Mutating a nanobody against an acylphosphatase

The target is an acylphosphatase from Alphaproteobacteria: MQAVRVRIFGQVQGVGYRQWVEVTARANGLTGWVRNRADGSVEAIFQGTVVQVQQIVADCRRGPISARVSHVESEEVSFDPALAASFVRLSTV

The starting nanobody, numbered sequentially like the target: QVQLVESGGGLVQAGGSLRLSCGASGTDFEQSVFGWYRQASGKQRELVASISIDGGTYYADSVKGRFTISRDNAKNTVYLQMNSLKPEDTAVYYCKAIDLGTPDDPSYWGQGTQVTVSS

Predicted starting complex, target first:
């Protein structure tokens, strides 16, 4: 099991990015969350198998059709079983 | 200031039931994930159950089918219904909140409530 935090920059808010992440993560059995940040970026934690986590991180470089991703920062974090209940879309912070 | 207060612990015979409550204040309850953890004497603290903001739940294998976590957003309270209790369930039970409505996702712990299951 792996956990990764990502920060996604570019034209990524208001384009269906969080919904796309939520649908994709749930479809692949990932847990964690996604939210908008006040600086215009999208932030997420993905938890799951190494293969599934690395695939969604790679997919974030393209995002949904309407997004224009400039770059993705990622870092491995500790897996948190308390976040293993679901994948959720959060409010902007 | 965030406070988590557990209640409902006590002494119960094997096969019995207890319901734990965790009252939360000072946190964004509706944007928080909650978990119940337990720590038996001489052991590491382990996650027992968690509940997310959408109501999704997770259970440790050792308690699946016996324990149920729930939340009441109107009362800012999280519950753990513990049925078919066994002596190995004896531990201090802690409530944890992860506030996902605050940057940096701060987490908070309660002080714990003792559960003792006798043979």
């Amino acid at each position: 099991m792996q956990a990764v935090r990502v920060r996604i920059f570019g034209q990524v808010q208001g384009v269906g990015y969080r919904q796309w992440v939520e649908v994709t993560a749930r479809a692949n059995g990932l847990t964690g969350w996604v939210r908008n940040r006040a600086d215009g970026s999208v932030e997420a934690i993905f938890q799951g198998t190494v293969v599934q986590v690395q695939q969604i991180v790679a997919d974030c470089r393209r995002g949904p059709i309407s997004a224009r991703v400039s770059h993705v920062e990622s870092e491995e974090v500790s897996f948190d079983p308390a976040l293993a209940a679901s994948f959720v879309r959060l409010s902007t912070v | 200031q965030v406070q988590l207060v557990e209640s409902g612990g006590g002494l119960v015979q094997a096969g019995g039931s207890l319901r734990l409550s965790c009252g939360a204040s000072g946190t964004d309850f509706e944007q928080s994930v909650f978990g119940w953890y337990r720590q038996a004497s001489g052991k590491q603290r382990e996650l027992v159950a968690s509940i997310s903001i959408d109501g999704g739940t997770y259970y440790a294998d050792s308690v699946k089918g016996r324990f149920t976590i729930s939340r009441d957003n109107a009362k800012n309270t999280v519950y753990l219904q513990m049925n078919s209790l066994k002596p190995e369930d004896t531990a201090v039970y802690y409530c944890k909140a992860i506030d996902l409505g605050t940057p940096d996702d701060p987490s908070y712990w309660g002080q714990g409530t003792q559960v003792t299951v006798s043979s």

Every structure and binding outcome here comes from computation rather than experiment.

The first round changes the binder's isoleucine 53 to glutamine, which the prediction places above the starting design. In CDR2, Ile53 rests against the target's Val88 and Leu90. Gln53 keeps only Leu90, while the binder's Tyr58 picks up the target's Pro81. A polar side chain may suit this spot, though the contacts do not show why. This becomes the baseline.

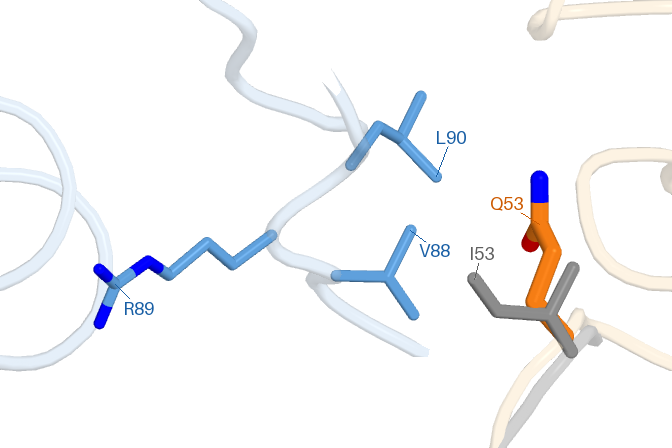
Isoleucine 53 to glutamine near target Val88, Arg89 and Leu90, with the old side chain gray, the new one orange and the target's residues blue. Dashes in these pictures mark polar contacts in a single prediction; the discussion ignores those that don't recur across predictions.

Next, tyrosine 58 to asparagine and leucine 100 to tyrosine together give a predicted tighter binder than the baseline. Asn58 trades packing against the target's Pro81 for a hydrogen bond to its backbone, and touches Ala84 as well as Ala85. In CDR3, Tyr100 keeps leucine's contacts with the target's Trp33, Leu90 and Arg35, and its larger ring also reaches Leu83. The binder's Gln31 gains a hydrogen bond to target Ser91. This round cannot divide the credit, and both mutations carry forward.

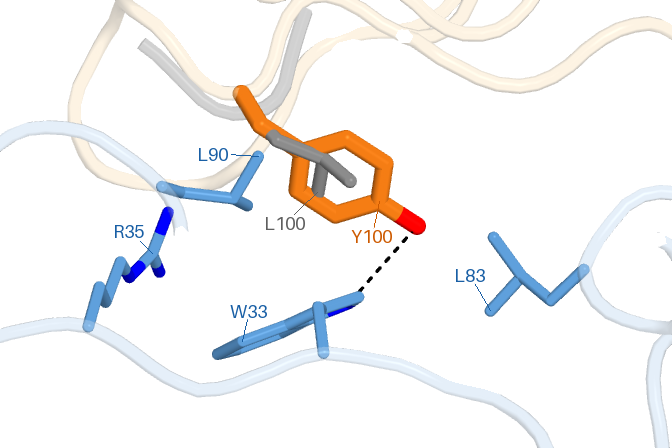
Leucine 100 to tyrosine, with target Trp33, Arg35, Leu83 and Leu90.

Under glutamine 53 to methionine, the predicted interaction is strongly disfavoured. Met53 touches the target's Val88 and Leu90, as isoleucine did, while the binder's Val33 loses target Leu83. Extra hydrophobic contact here may come at the expense of fit elsewhere. Gln53 stays.

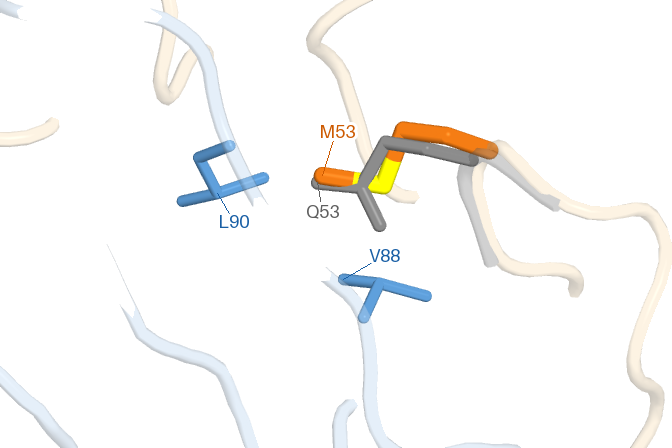
Glutamine 53 to methionine, with target Val88 and Leu90.

With aspartate 105 to leucine, the modelled hold on the target loosens sharply. Asp105, in CDR3, forms salt bridges with the target's Arg5 and Arg35. Uncharged leucine instead lies against Trp33 and Arg35. Elsewhere, the binder's Gln31 loses its hydrogen bonds and its Val33 loses target Leu83. Leucine's packing apparently cannot cover these combined losses, and Asp105 stays.

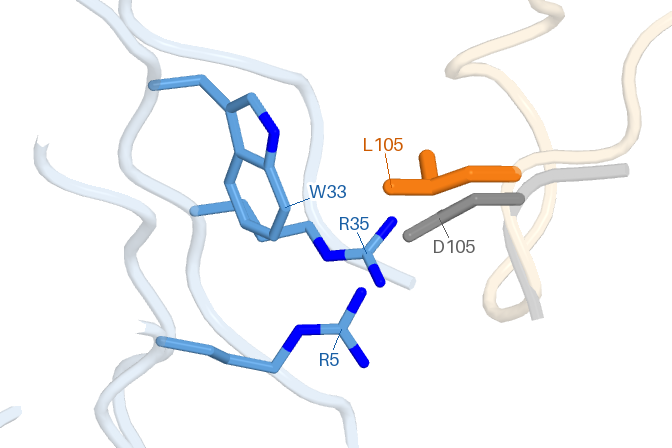
Aspartate 105 to leucine, with target Arg5, Trp33 and Arg35.

As a result of glutamine 31 to tyrosine, much predicted affinity is lost. Gln31, in CDR1, hydrogen bonds to both the backbone and side chain of the target's Ser91. Tyrosine merely rests against that serine, suggesting that the flexible amide's bonds matter more than bulk. The mutation is dropped.

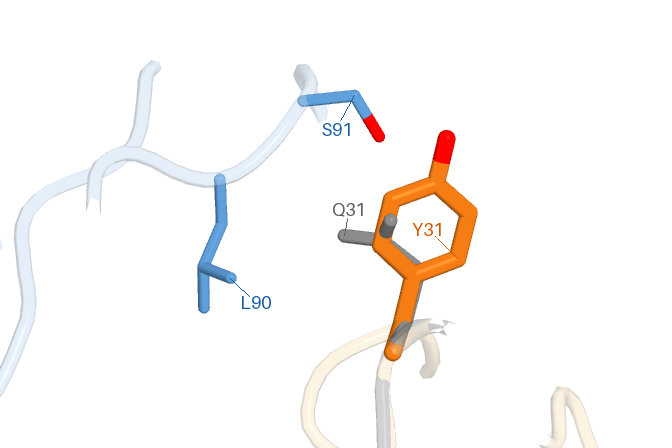
Glutamine 31 to tyrosine, with target Leu90 and Ser91.

Predicted binding with serine 52 to arginine and glycine 101 to alanine trails the baseline badly. The binder's Ser52 only grazes target Ala85, Ser86 and Val88, and its Gly101 grazes Val93. The variant cannot be placed reliably, so there are no new contacts to interpret. Either position may lack room, and neither mutation is kept.

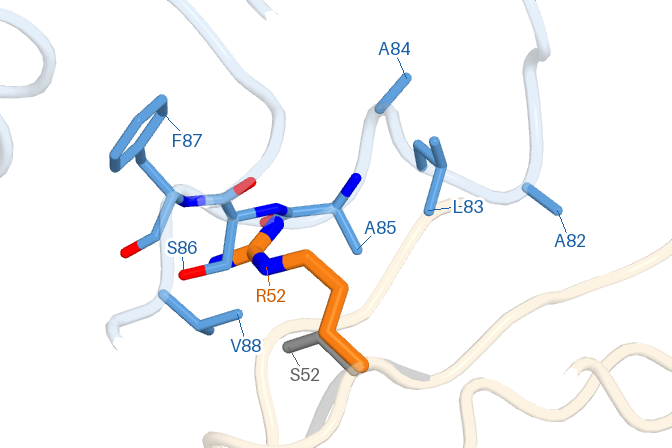
Serine 52 to arginine, laid onto the earlier design's pose, with target Ala82 through Val88.

Glycine 56 to glutamate, paired with glycine 101 to phenylalanine, is computed to fall far below the baseline. The binder's Gly56 lies lightly against target Ala85 and Ser86, and again the variant's placement is uncertain. Glycine allows tight turns that other residues resist. Both unplaceable pairs replace Gly101, which makes it a suspect, but neither isolates it. Both glycines stay.

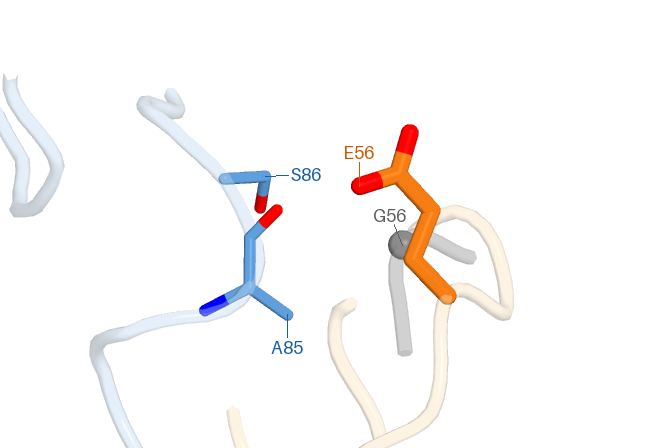
Glycine 56 to glutamate, with target Ala85 and Ser86.

The next round evaluates valine 33 to isoleucine with threonine 57 to proline, and the result is a predicted looser binder. Ile33, in CDR1, meets the target's Ala82 and Leu83 just as valine does, and Pro57, like threonine, hardly reaches Ala85. The contacts explain neither the decline nor which mutation causes it. The baseline stands.

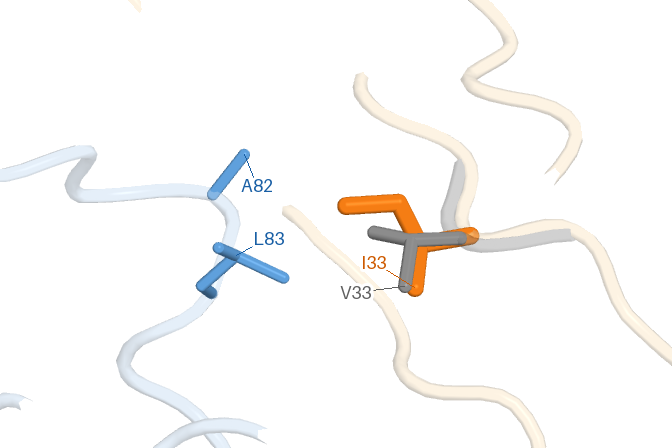
Valine 33 to isoleucine, with target Ala82 and Leu83.

Under aspartate 105 to tryptophan, the predicted interaction is essentially unaffected. Both salt bridges disappear, but the broad ring lies against the target's Arg5, Trp33, Arg35 and Ile45. Unlike leucine, it also spares the bonds made by the binder's Gln31. Aromatic rings pair well with arginine, so wide packing plausibly substitutes for charge here. With no clear gain, Asp105 stays.

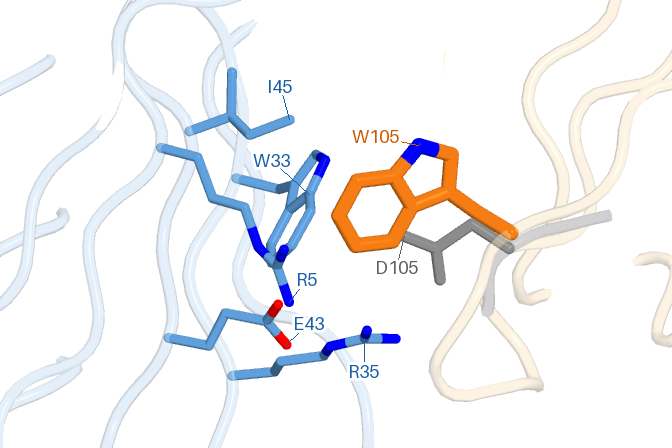
Aspartate 105 to tryptophan, with target Arg5, Trp33, Arg35, Glu43 and Ile45.

With aspartate 54 to methionine, the modelled hold loosens greatly. Asp54, in CDR2, makes a salt bridge to the target's Arg26, hydrogen bonds to Ser86 and touches Val88. Methionine cannot reproduce those polar links, which may be why no dependable binding arrangement emerges. Asp54 stays.

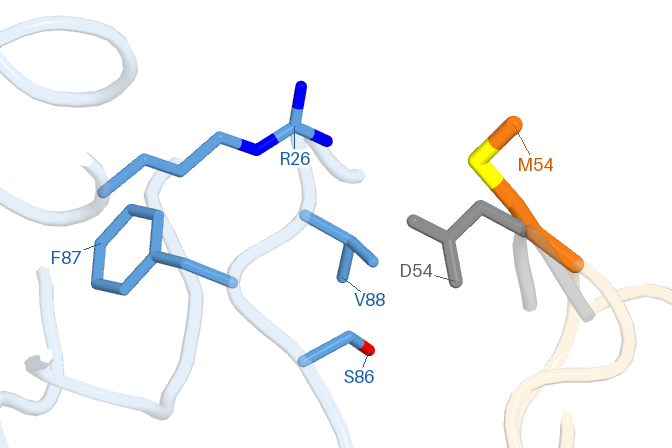
Aspartate 54 to methionine, with target Arg26, Ser86, Phe87 and Val88.

As a result of isoleucine 98 to leucine, predicted affinity is gained. In the baseline, this CDR3 isoleucine only brushes the target's Asp80. Leucine is the same size but branches farther from the backbone, which seems to let it settle against the target's hydrophobic Leu83. The binder's Pro103 also gains contact with target Val93. Leu98 joins the baseline.

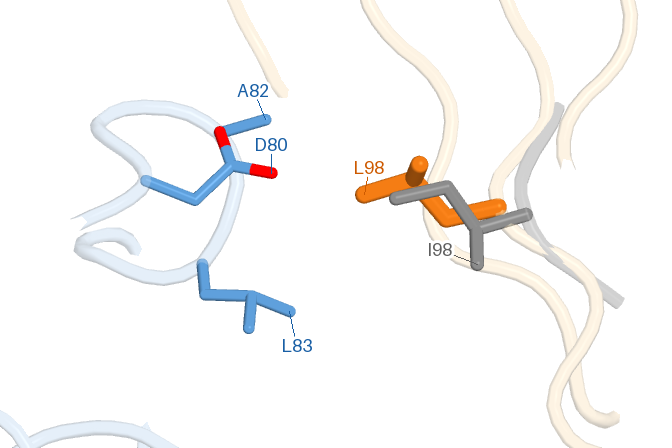
Isoleucine 98 to leucine, with target Asp80, Ala82 and Leu83.

Predicted binding with asparagine 58 to threonine resembles that of the baseline. Thr58 keeps the target's Ala85 but gives up Ala84 and the hydrogen bond to Pro81, while the binder's framework Leu47 gains target Ala82. That hydrogen bond therefore looks dispensable, although Asn58 is retained.

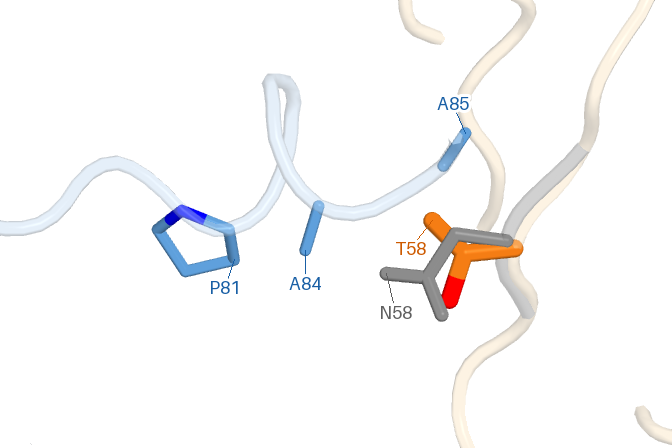
Asparagine 58 to threonine, with target Pro81, Ala84 and Ala85.

The prediction places glutamine 31 to leucine far below the baseline. Leucine cannot hydrogen bond through its side chain and scarcely touches the target's Ser91. The binder shifts, its Val33 leaving target Leu83 and its Tyr100 losing the backbone bond to target Arg35. Together with the tyrosine result, this suggests that Gln31 helps position the whole nanobody. It stays.

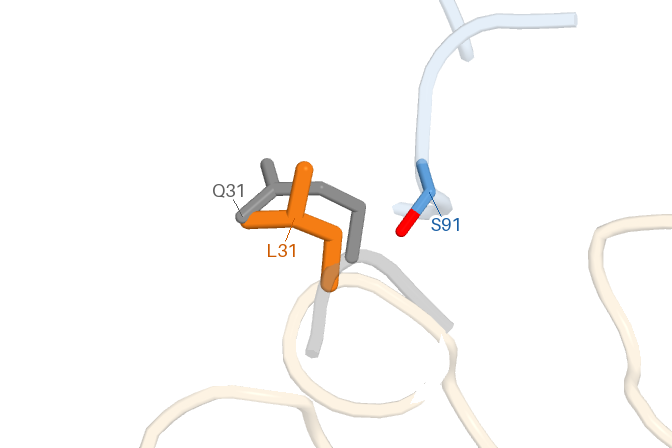
Glutamine 31 to leucine near target Ser91, with the old binder laid onto the new pose.

Returning glutamine 53 to isoleucine produces a predicted looser binder. Ile53 regains the target's Val88 alongside Leu90, and the binder's Ser52 adds a hydrogen bond to target Ser86. These additions do not explain the decline, but both hydrophobic residues tried here fare worse than glutamine, which is kept.

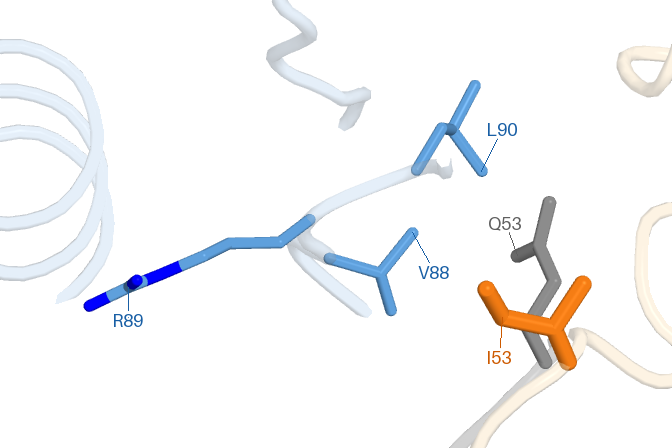
Glutamine 53 to isoleucine, with target Val88, Arg89 and Leu90.

Under threonine 102 to lysine, the predicted interaction is heavily disfavoured. Thr102, in CDR3, only skims the target's Arg35 and Val93. Lys102 makes a backbone hydrogen bond to Arg35, but the binder's Asp105 loses both salt bridges, along with its potentially repulsive closeness to target Glu43. A positive charge near the target's arginines may rearrange the loop without supplying anything like tryptophan's packing. Thr102 stays.

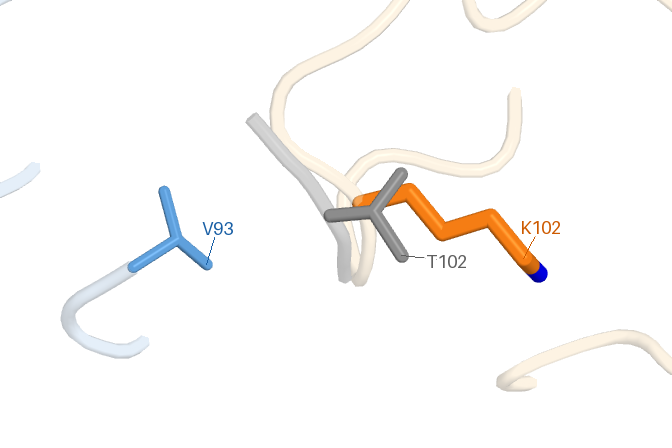
Threonine 102 to lysine, with target Val93.

With serine 52 to glycine, the modelled hold loosens. Gly52 still grazes the target's Ala85 and Ser86, but no longer Val88. So small a contact change explains little, though glycine may make CDR2 too flexible. Ser52 stays.

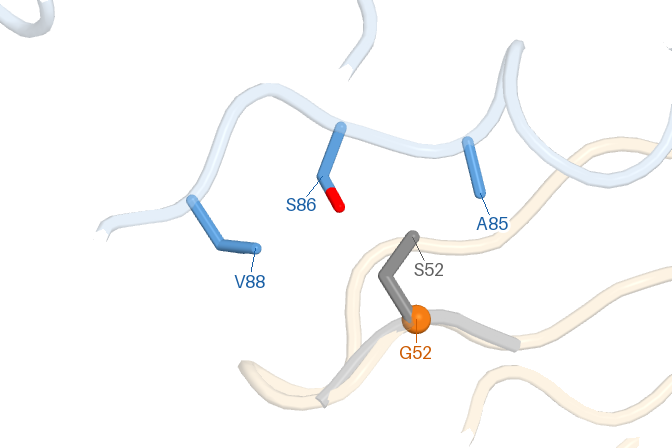
Serine 52 to glycine, with target Ala85, Ser86 and Val88.

As a result of aspartate 54 to proline, predicted affinity drops steeply. Pro54 touches the target's Val88 but loses the links to Arg26 and Ser86. The binder's Gln31, Gln53 and Leu98 also lose contacts, although its Pro103 gains a backbone bond to target Arg35. As with methionine, removing the carboxylate appears to unsettle the wider interface, so Asp54 stays.

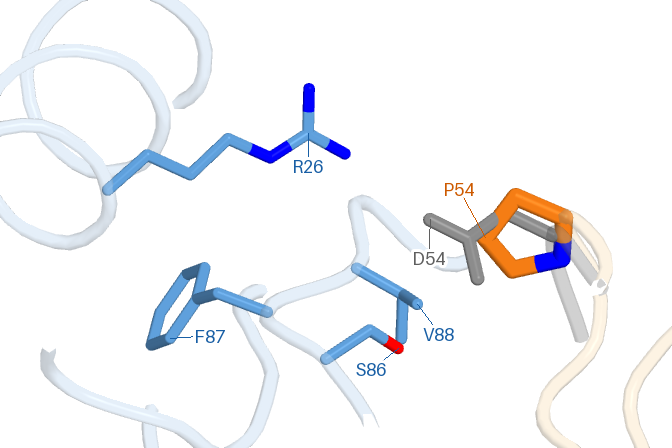
Aspartate 54 to proline, with target Arg26, Ser86, Phe87 and Val88.

Predicted binding with tyrosine 100 to isoleucine falls well behind the baseline. Ile100 keeps the target's Trp33, Leu90 and the backbone bond to Arg35 but, like the original leucine, misses Leu83. The binder's Val33 also loses that residue, and its Gln31 loses both bonds to target Ser91. The ring's reach probably helps seat the neighbouring loop, and Tyr100 is kept.

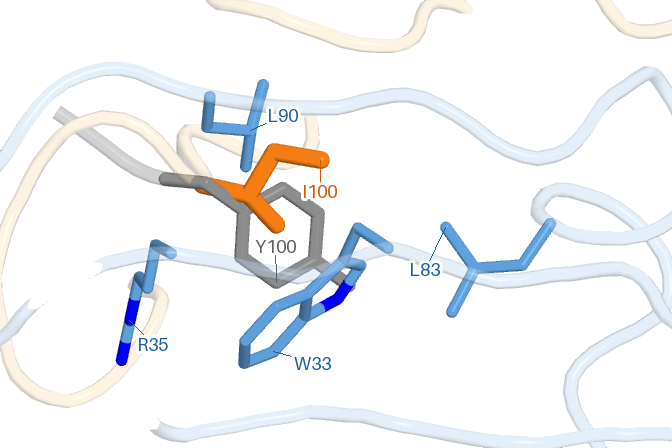
Tyrosine 100 to isoleucine, with target Trp33, Arg35, Leu83 and Leu90.

The best design carries Gln53, Asn58, Leu98 and Tyr100. It has a confidently modelled interface and is predicted to bind far better than the starting nanobody.

Its sequence is: QVQLVESGGGLVQAGGSLRLSCGASGTDFEQSVFGWYRQASGKQRELVASISQDGGTNYADSVKGRFTISRDNAKNTVYLQMNSLKPEDTAVYYCKALDYGTPDDPSYWGQGTQVTVSS

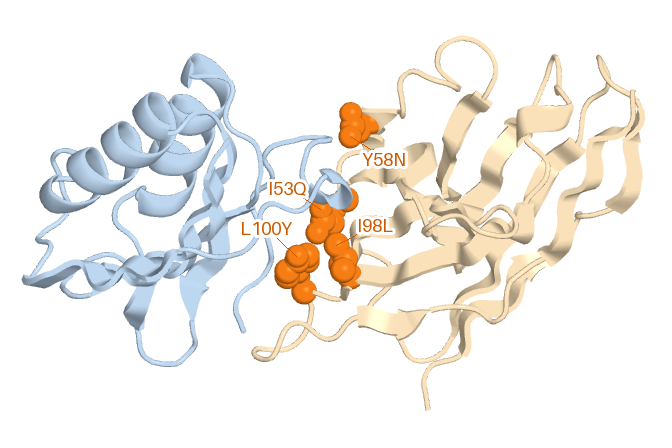
The final complex, with the target pale blue, the binder pale orange and the side chains that differ from the start as orange spheres.

Against this target, the predictions favour hydrophobic cover for its Leu83, supplied by the binder's Val33, Leu98 and an aromatic Tyr100 that also spans target Trp33 and Leu90. They favour two polar anchors on the binder: Gln31, bonding to target Ser91, and acidic Asp54, engaging target Arg26 and Ser86. Binder position 105 can meet the target's Arg5 and Arg35 with either aspartate's charge or tryptophan's broad ring. Position 53 prefers glutamine, while 58 accepts asparagine or threonine.

The predictions argue against tyrosine or leucine at binder position 31, glycine at 52, isoleucine or methionine at 53, removing the acid at 54, isoleucine at 100, lysine at 102 and leucine at 105. Enlarging the binder's Ser52, Gly56 or Gly101 also looks risky, though that evidence comes only from paired mutations.